The target is Late endosomal/lysosomal adaptor and MAPK and MTOR activator 5, from Caenorhabditis.

Target sequence: MESKLEQNVTAMMSSTGASGITVADSEGVRLHSAGKITDMANVGSLMIADAKNMFPKGTRNKKNSYPIVTLHSSDGSKTTVANKHGETVSIHFQK

Starting nanobody binder, numbered sequentially along the chain: QVQLVESGGGSVQAGGSLRLSCAASGVVSSIDIMGWFRQAPGKQREFVAAIDVGDGSTYYADSVKGRFTITRDNAKNTMYLQMDSLKPEDTAVYYCNAVLQPSYNSIDIYWGQGTQVTVSS

The two are predicted to dock like this:
Amino acid sequence: MESKLEQNVTAMMSSTGASGITVADSEGVRLHSAGKITDMANVGSLMIADAKNMFPKGTRNKKNSYPIVTLHSSDGSKTTVANKHGETVSIHFQK
Amino acid sequence: QVQLVESGGGSVQAGGSLRLSCAASGVVSSIDIMGWFRQAPGKQREFVAAIDVGDGSTYYADSVKGRFTITRDNAKNTMYLQMDSLKPEDTAVYYCNAVLQPSYNSIDIYWGQGTQVTVSS
């Protein structure tokens, strides 16, 4: 039946009211997705990886931690992207 | 909230020039970086150029260095991308963004709706 990952994503969508969730490994390969799939998850992963290019004078983040990145689209939707244990989790909310 | 509106896109022959504008409104005093990204059909969005709002430092992707120039008018909260020597490979939707860091571990990125640039050979 559903894997543990699939069960966890389904529960997360129910508890957060998210429109879609994507989980990817450290190489960007999608491990699972549920709900609406958006290109913004890929953009979010790029932004986390290139945080120093976005903040050339260094970031104020703690050592060895990745920032939580929230992408605000012009249509009012948003996508929150975080890296945890080498996996990228993207949570999309439609307006 | 920050709203961004791009303008200046259009069609041009290879070798031509275009100037894009990105007007920022809303809570603009906290913007740290403004930049341009582009996305061609079937490809991922890629970095083009960025400008540090505080000290004016500029950054460019290798593919556009020497051809594109990013500038900003602080008084108007408007960023510009001068694109010279355009190539068909520059064809894409161009998005501006604004980057804010509201806390030490959070980044907010606001995106405009995009403006189409088409370069014919």

All structures and outcomes here are computed rather than measured, so real binding may differ.

## Variant 1: N105E

Does N105E make this nanobody a better or a worse binder?

Result: Neither; predicted binding stays comparable. In the binder's CDR3 loop, both asparagine and glutamate make a backbone hydrogen bond to target I68, which may explain the tolerance. Some contacts shift elsewhere, and the starting design is kept.

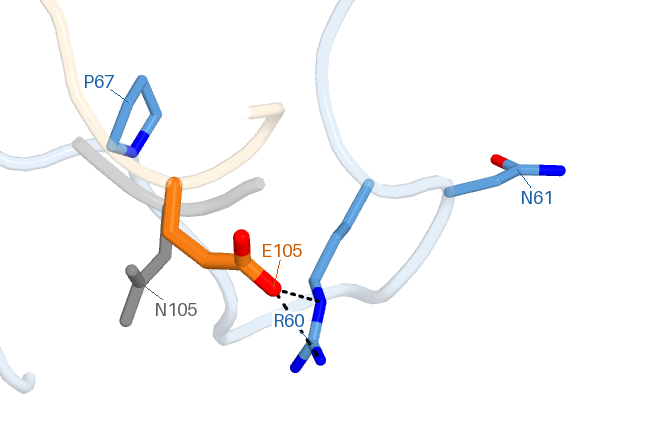
N105E near target R60, N61 and P67, with the old side chain gray, the new one orange and target residues blue. The close-ups each come from a single predicted structure, whose polar contacts are dashed; only those that persist from model to model count as bonds in the text.

## Variant 2: I109V

Does the I109V variant improve binding to the target?

Result: No; predicted binding is about the same. One carbon shorter, valine loses this CDR3 position's contact with target V69. It still rests against target M47 and L71 and keeps the backbone bonds to T70 and H72, which appears sufficient. The starting design stays.

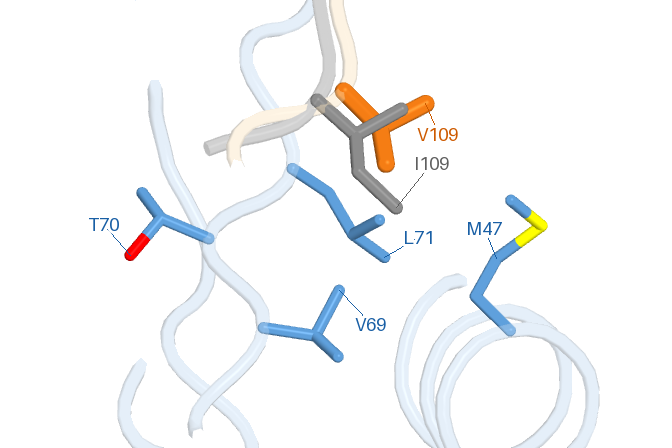
I109V with target M47, V69, T70 and L71.

## Variant 3: S106Q

What is the net effect of S106Q on binding?

Result: No net effect is predicted. This CDR3 serine only grazes target I68, and glutamine merely brushes P67 and I68. Neither side chain seems to contribute much, and the mutation is not kept.

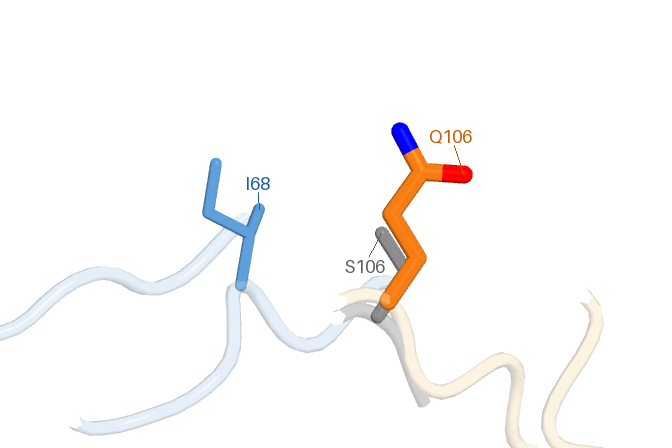
S106Q beside target I68.

## Variant 4: Y110G

With Y110G in the binder, is the complex more or less stable?

Result: Far less stable, by prediction. The CDR3 tyrosine lies against target H72, whereas the glycine variant cannot be placed reliably on the target. Glycine removes the ring and loosens the backbone, and either could be responsible. Y110 stays.

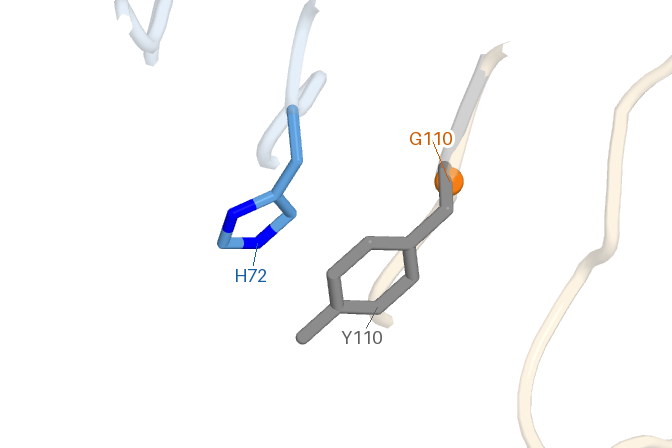
Y110G laid onto the earlier design's pose, beside target H72.

## Variant 5: Y104H+Y110G

How does Y104H+Y110G bind compared with the best design so far?

Result: It is predicted to bind far more weakly. Before mutation, these CDR3 tyrosines differ in role: Y104 skims target R60, N61 and K62, while Y110 leans on target H72. Afterward, no dependable binding arrangement emerges. Y110G causes a large loss by itself, so this discarded pair says little about Y104H.

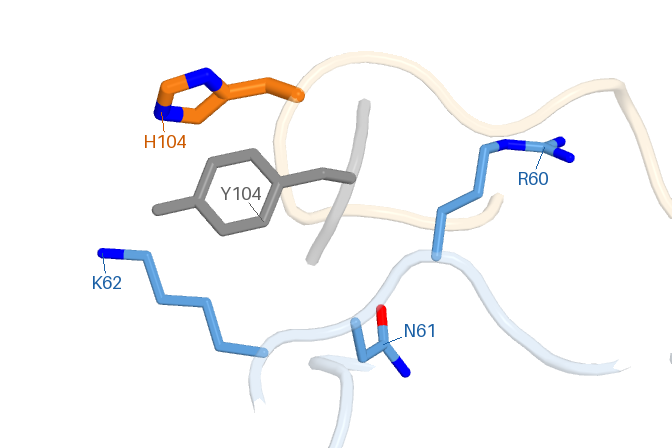
Y104H laid onto the earlier design's pose, near target R60, N61 and K62.

## Variant 6: D32M

Does D32M make the nanobody bind any differently from the best design so far?

Result: No, predicted binding is essentially unchanged. The CDR1 aspartate hardly reaches target R60, while methionine settles against target P56, a reasonable partner for a nonpolar chain. Neighboring contacts rearrange with no overall benefit, and the starting design remains the best so far.

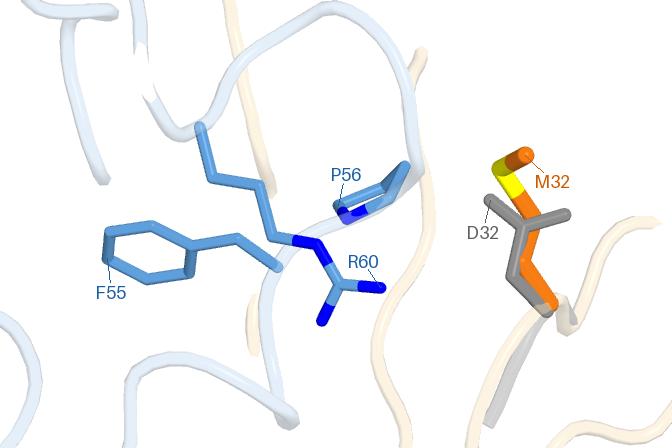
D32M with target F55, P56 and R60.

## Variant 7: D32E+I109V

Does D32E+I109V give a better or a worse binder?

Result: A better binder, as modelled. In CDR1, glutamate trades aspartate's glancing contact with target R60 for packing against P56. Binder V99 and I107 also gain contact with that proline, while binder Y59 leaves it. In CDR3, V109 again loses target V69 but holds M47 and L71.

I109V alone is neutral, which points toward D32E, but without a test of D32E alone the gain belongs to the pair. Methionine at binder position 32 also reaches target P56, so that contact is not a full explanation. Both mutations are carried forward.

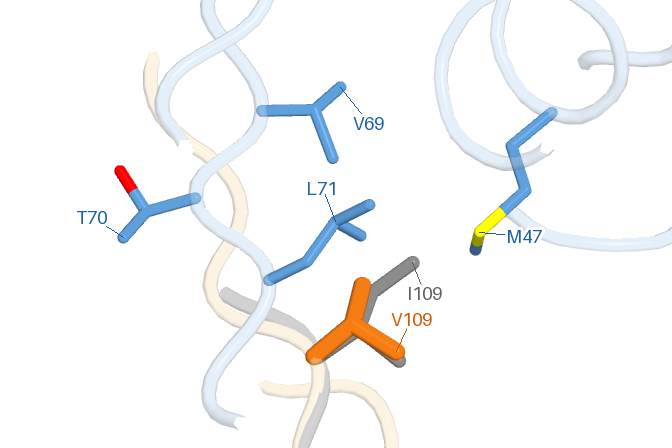
I109V among target M47, V69, T70 and L71.

## Variant 8: D55W+Y110S

Is D55W+Y110S an improvement in binding?

Result: No, a large predicted regression. Tryptophan removes the CDR2 charge that forms a salt bridge with target K57, and serine removes the ring that meets target H72. The variant's placement is too uncertain to read new contacts. The two effects cannot be separated, and neither mutation is kept.

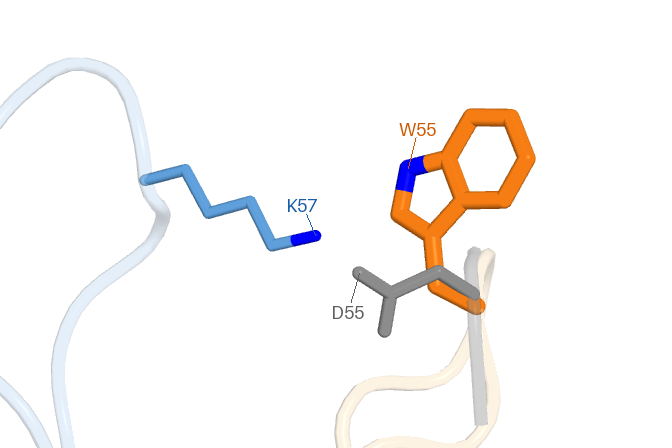
D55W laid onto the earlier design's pose, beside target K57.

## Variant 9: S106Y+Y110T

What is the net effect of adding S106Y+Y110T to the best design so far?

Result: A large net loss in predicted binding, with no trustworthy model of the complex. Binder S106 has only a faint contact with target I68 to lose, whereas binder Y110 sits against target H72. Losing that tyrosine is the likelier cause, though this pair cannot establish it. Both mutations are dropped.

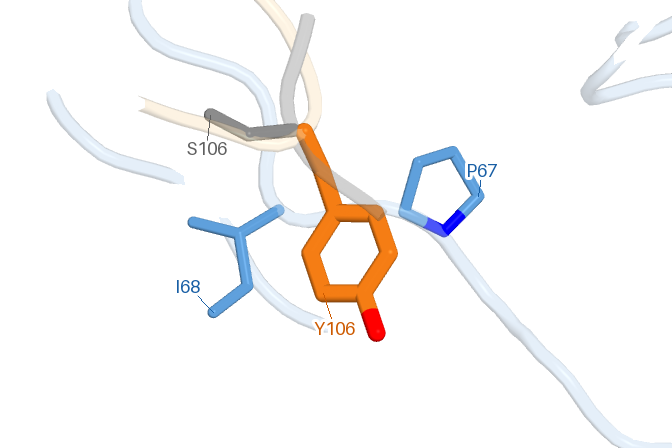
S106Y laid onto the earlier design's pose, near target P67 and I68.

## Variant 10: Y59H+I107S

If Y59H+I107S goes into the binder, is the complex more or less stable?

Result: Much less stable in the prediction. In CDR2, histidine preserves tyrosine's contact with target N53. In CDR3, isoleucine nestles among target F55, P56, P67 and V69, but serine reaches only F55, although the backbone bonds survive. Uncovering this hydrophobic patch plausibly hurts, but Y59H may contribute too. Neither is kept.

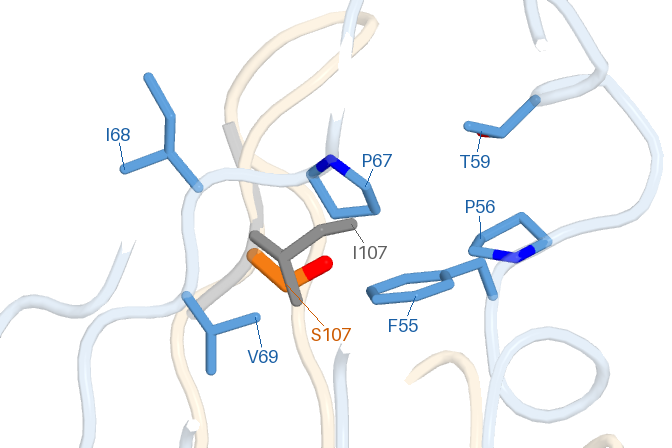
I107S with target F55, P56, P67 and V69.

## Variant 11: I107N

How does the I107N variant bind relative to the best design so far?

Result: It is expected to bind more weakly. Asparagine keeps the backbone bonds to target I68 and T70 and the contact with F55, but loses P56, P67 and V69. Binder N105 also loses its bond to target I68. A polar amide seems a poor match for this nonpolar surface, so I107 stays.

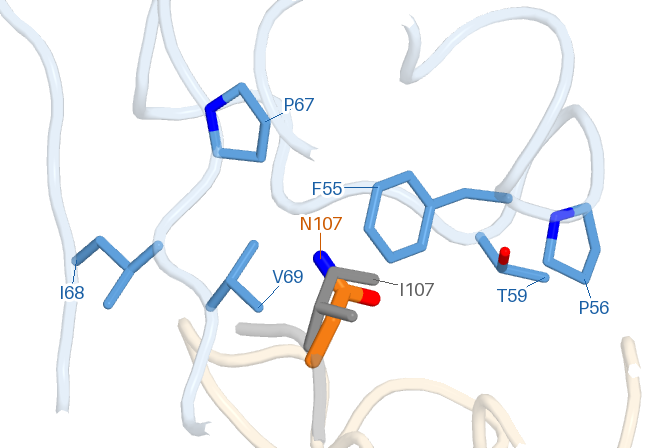
I107N with target F55, P56, P67, I68 and V69.

## Variant 12: I107W

Does I107W change how strongly the nanobody binds?

Result: Yes, predicted binding is weaker. Tryptophan retains target F55, P67 and V69, but both it and binder V99 lose touch with target P56. Hydrophobicity alone appears insufficient: a broad, rigid ring may fit less well than compact, branched isoleucine. The mutation is set aside.

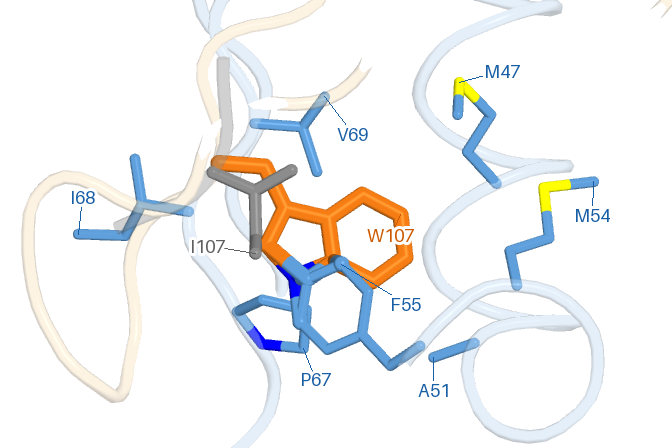
I107W with target M47, M54, F55, P67 and V69.

## Variant 13: I107R

Is the nanobody a better or a worse binder with I107R?

Result: A worse binder, by prediction. Of isoleucine's packing partners on the target, arginine keeps only F55, and the salt bridge from binder D55 to target K57 also disappears. A long, charged side chain probably suits the hydrophobic patch poorly, and I107 is retained.

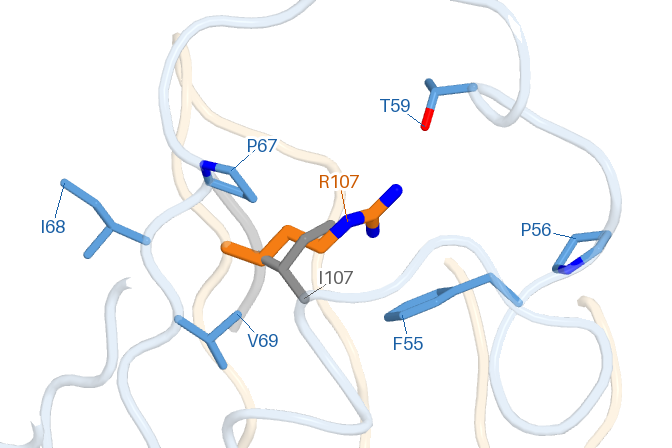
I107R with target F55, P56, P67 and V69.

## Variant 14: Y59R

Does the Y59R variant improve binding to the target?

Result: Yes, a predicted improvement. Arginine preserves this CDR2 position's packing against target N53 and adds a salt bridge to target D50. Binder Q39, in the framework, also gains a hydrogen bond to target D39. The benefit likely comes from supplying a complementary charge, which tyrosine lacks, without giving up the existing contact. Y59R is carried forward with D32E+I109V.

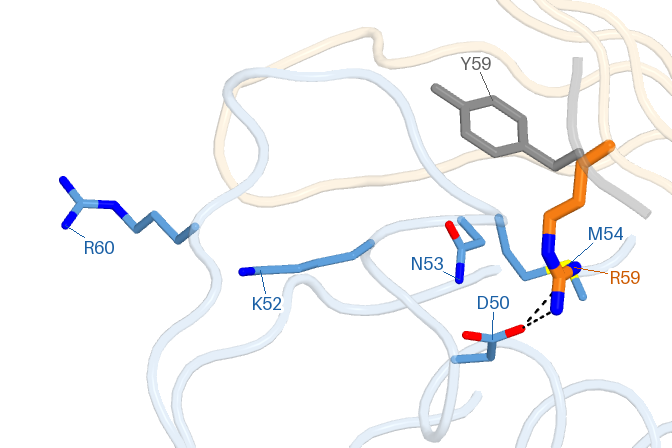
Y59R with target D50, K52, N53 and M54.

## Variant 15: S106Q

What net effect does S106Q have on the design that now carries D32E+Y59R+I109V?

Result: Essentially none on predicted binding. Serine lightly brushes target P67 and I68, and glutamine only I68. Binder F37 picks up a contact with target L46, to no evident advantage. Binder position 106 again looks peripheral, and serine stays.

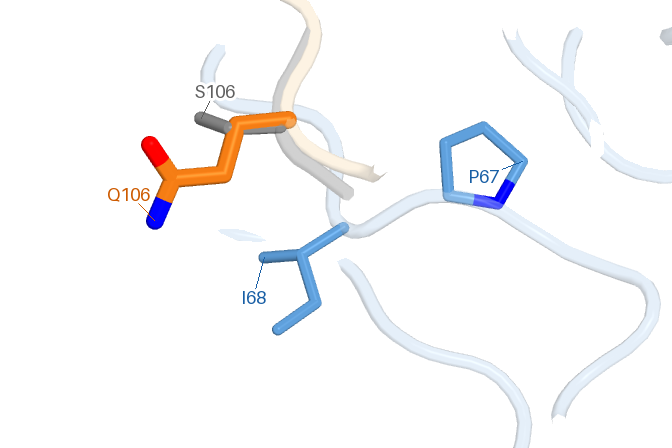
S106Q beside target P67 and I68.

## Variant 16: S106Q+I107A

Does S106Q+I107A make the complex more or less stable?

Result: Less stable, as modelled. Glutamine now rests against target I68, but alanine holds only target F55, giving up P56, P67 and V69. Binder D55 also loses its salt bridge to target K57. Since S106Q alone is neutral in this design, the shortened side chain at 107 is the probable cause. The pair is dropped.

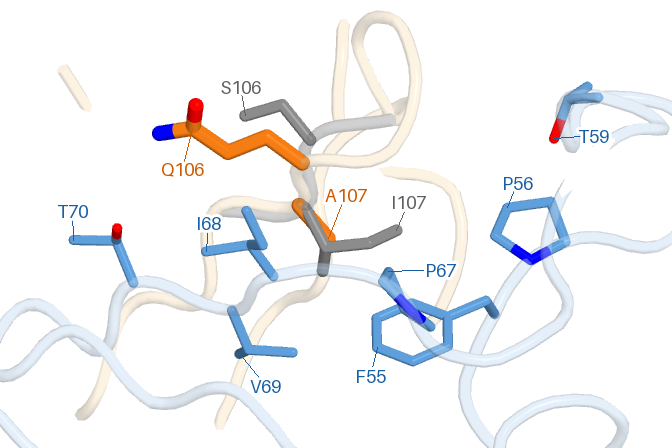
S106Q+I107A with target F55, P56, P67, I68 and V69.

## Variant 17: N105E+I107A

How does N105E+I107A bind compared with the best design so far?

Result: It is predicted to bind more weakly. Glutamate keeps asparagine's backbone bond to target I68, while alanine again loses target P56, P67 and V69. Binder E32 and V99 also leave target P56, and the salt bridge to target K57 breaks. N105E is neutral in the starting design, which suggests that I107A drives the loss. Neither is kept.

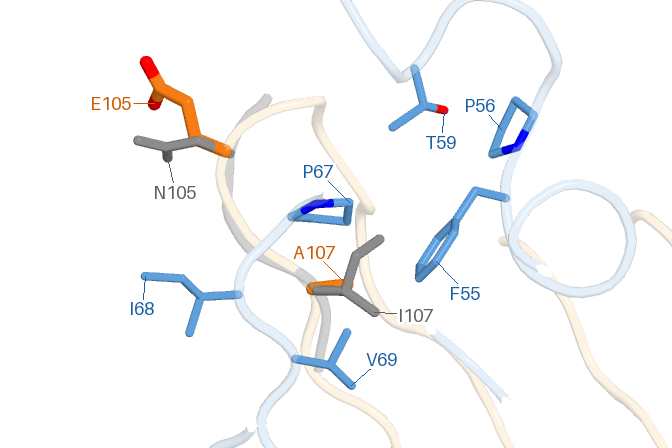
N105E+I107A with target F55, P56, P67, I68 and V69.

## Variant 18: Y110T

Does Y110T leave the nanobody binding any differently from the best design so far?

Result: Yes, far more weakly in the prediction. With threonine replacing the ring that lies on target H72, no reliable bound structure emerges. Threonine lacks glycine's flexibility, so the missing tyrosine side chain is the simpler explanation for the losses at this position. Y110 stays.

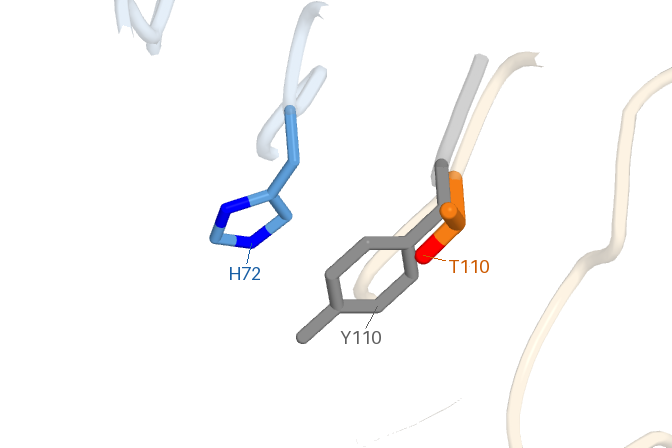
Y110T laid onto the earlier design's pose, beside target H72.

## The final design and what the target wants

The best design overall is variant 14, carrying D32E+Y59R+I109V, and it is predicted to bind far better than the starting nanobody.

Final sequence: QVQLVESGGGSVQAGGSLRLSCAASGVVSSIEIMGWFRQAPGKQREFVAAIDVGDGSTRYADSVKGRFTITRDNAKNTMYLQMDSLKPEDTAVYYCNAVLQPSYNSIDVYWGQGTQVTVSS

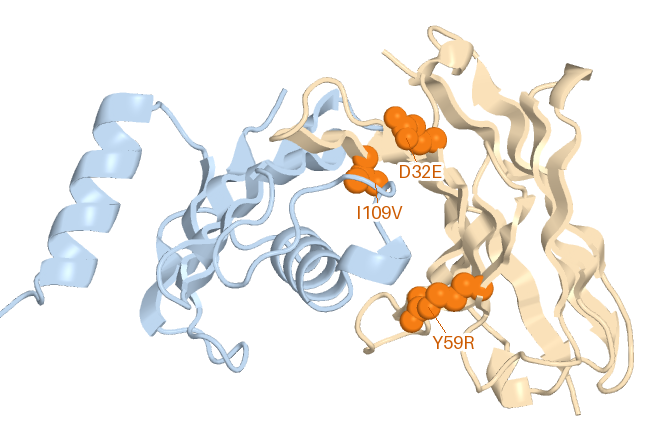
The whole final complex, with the target pale blue, the binder pale orange and the side chains changed by D32E+Y59R+I109V as orange spheres.

The predictions favor a binder whose backbone, at positions 105, 107, 109 and 111, pairs with the target strand running from I68 to H72. Along this stretch, they favor isoleucine at binder position 107, against target F55, P56, P67 and V69, and tyrosine at 110, against target H72. Binder position 109 accepts isoleucine or valine beside target M47 and L71, while N105E and S106Q are tolerated without benefit.

Around that core, the favored binder pairs R59 with target D50 and keeps D55 opposite target K57. It also places E32 against target P56, a change supported only in combination with I109V.

The predictions argue against replacing binder Y110 with a small residue, and against small, polar, charged or very bulky side chains at 107, where intact backbone bonds do not appear to make up for lost hydrophobic fit.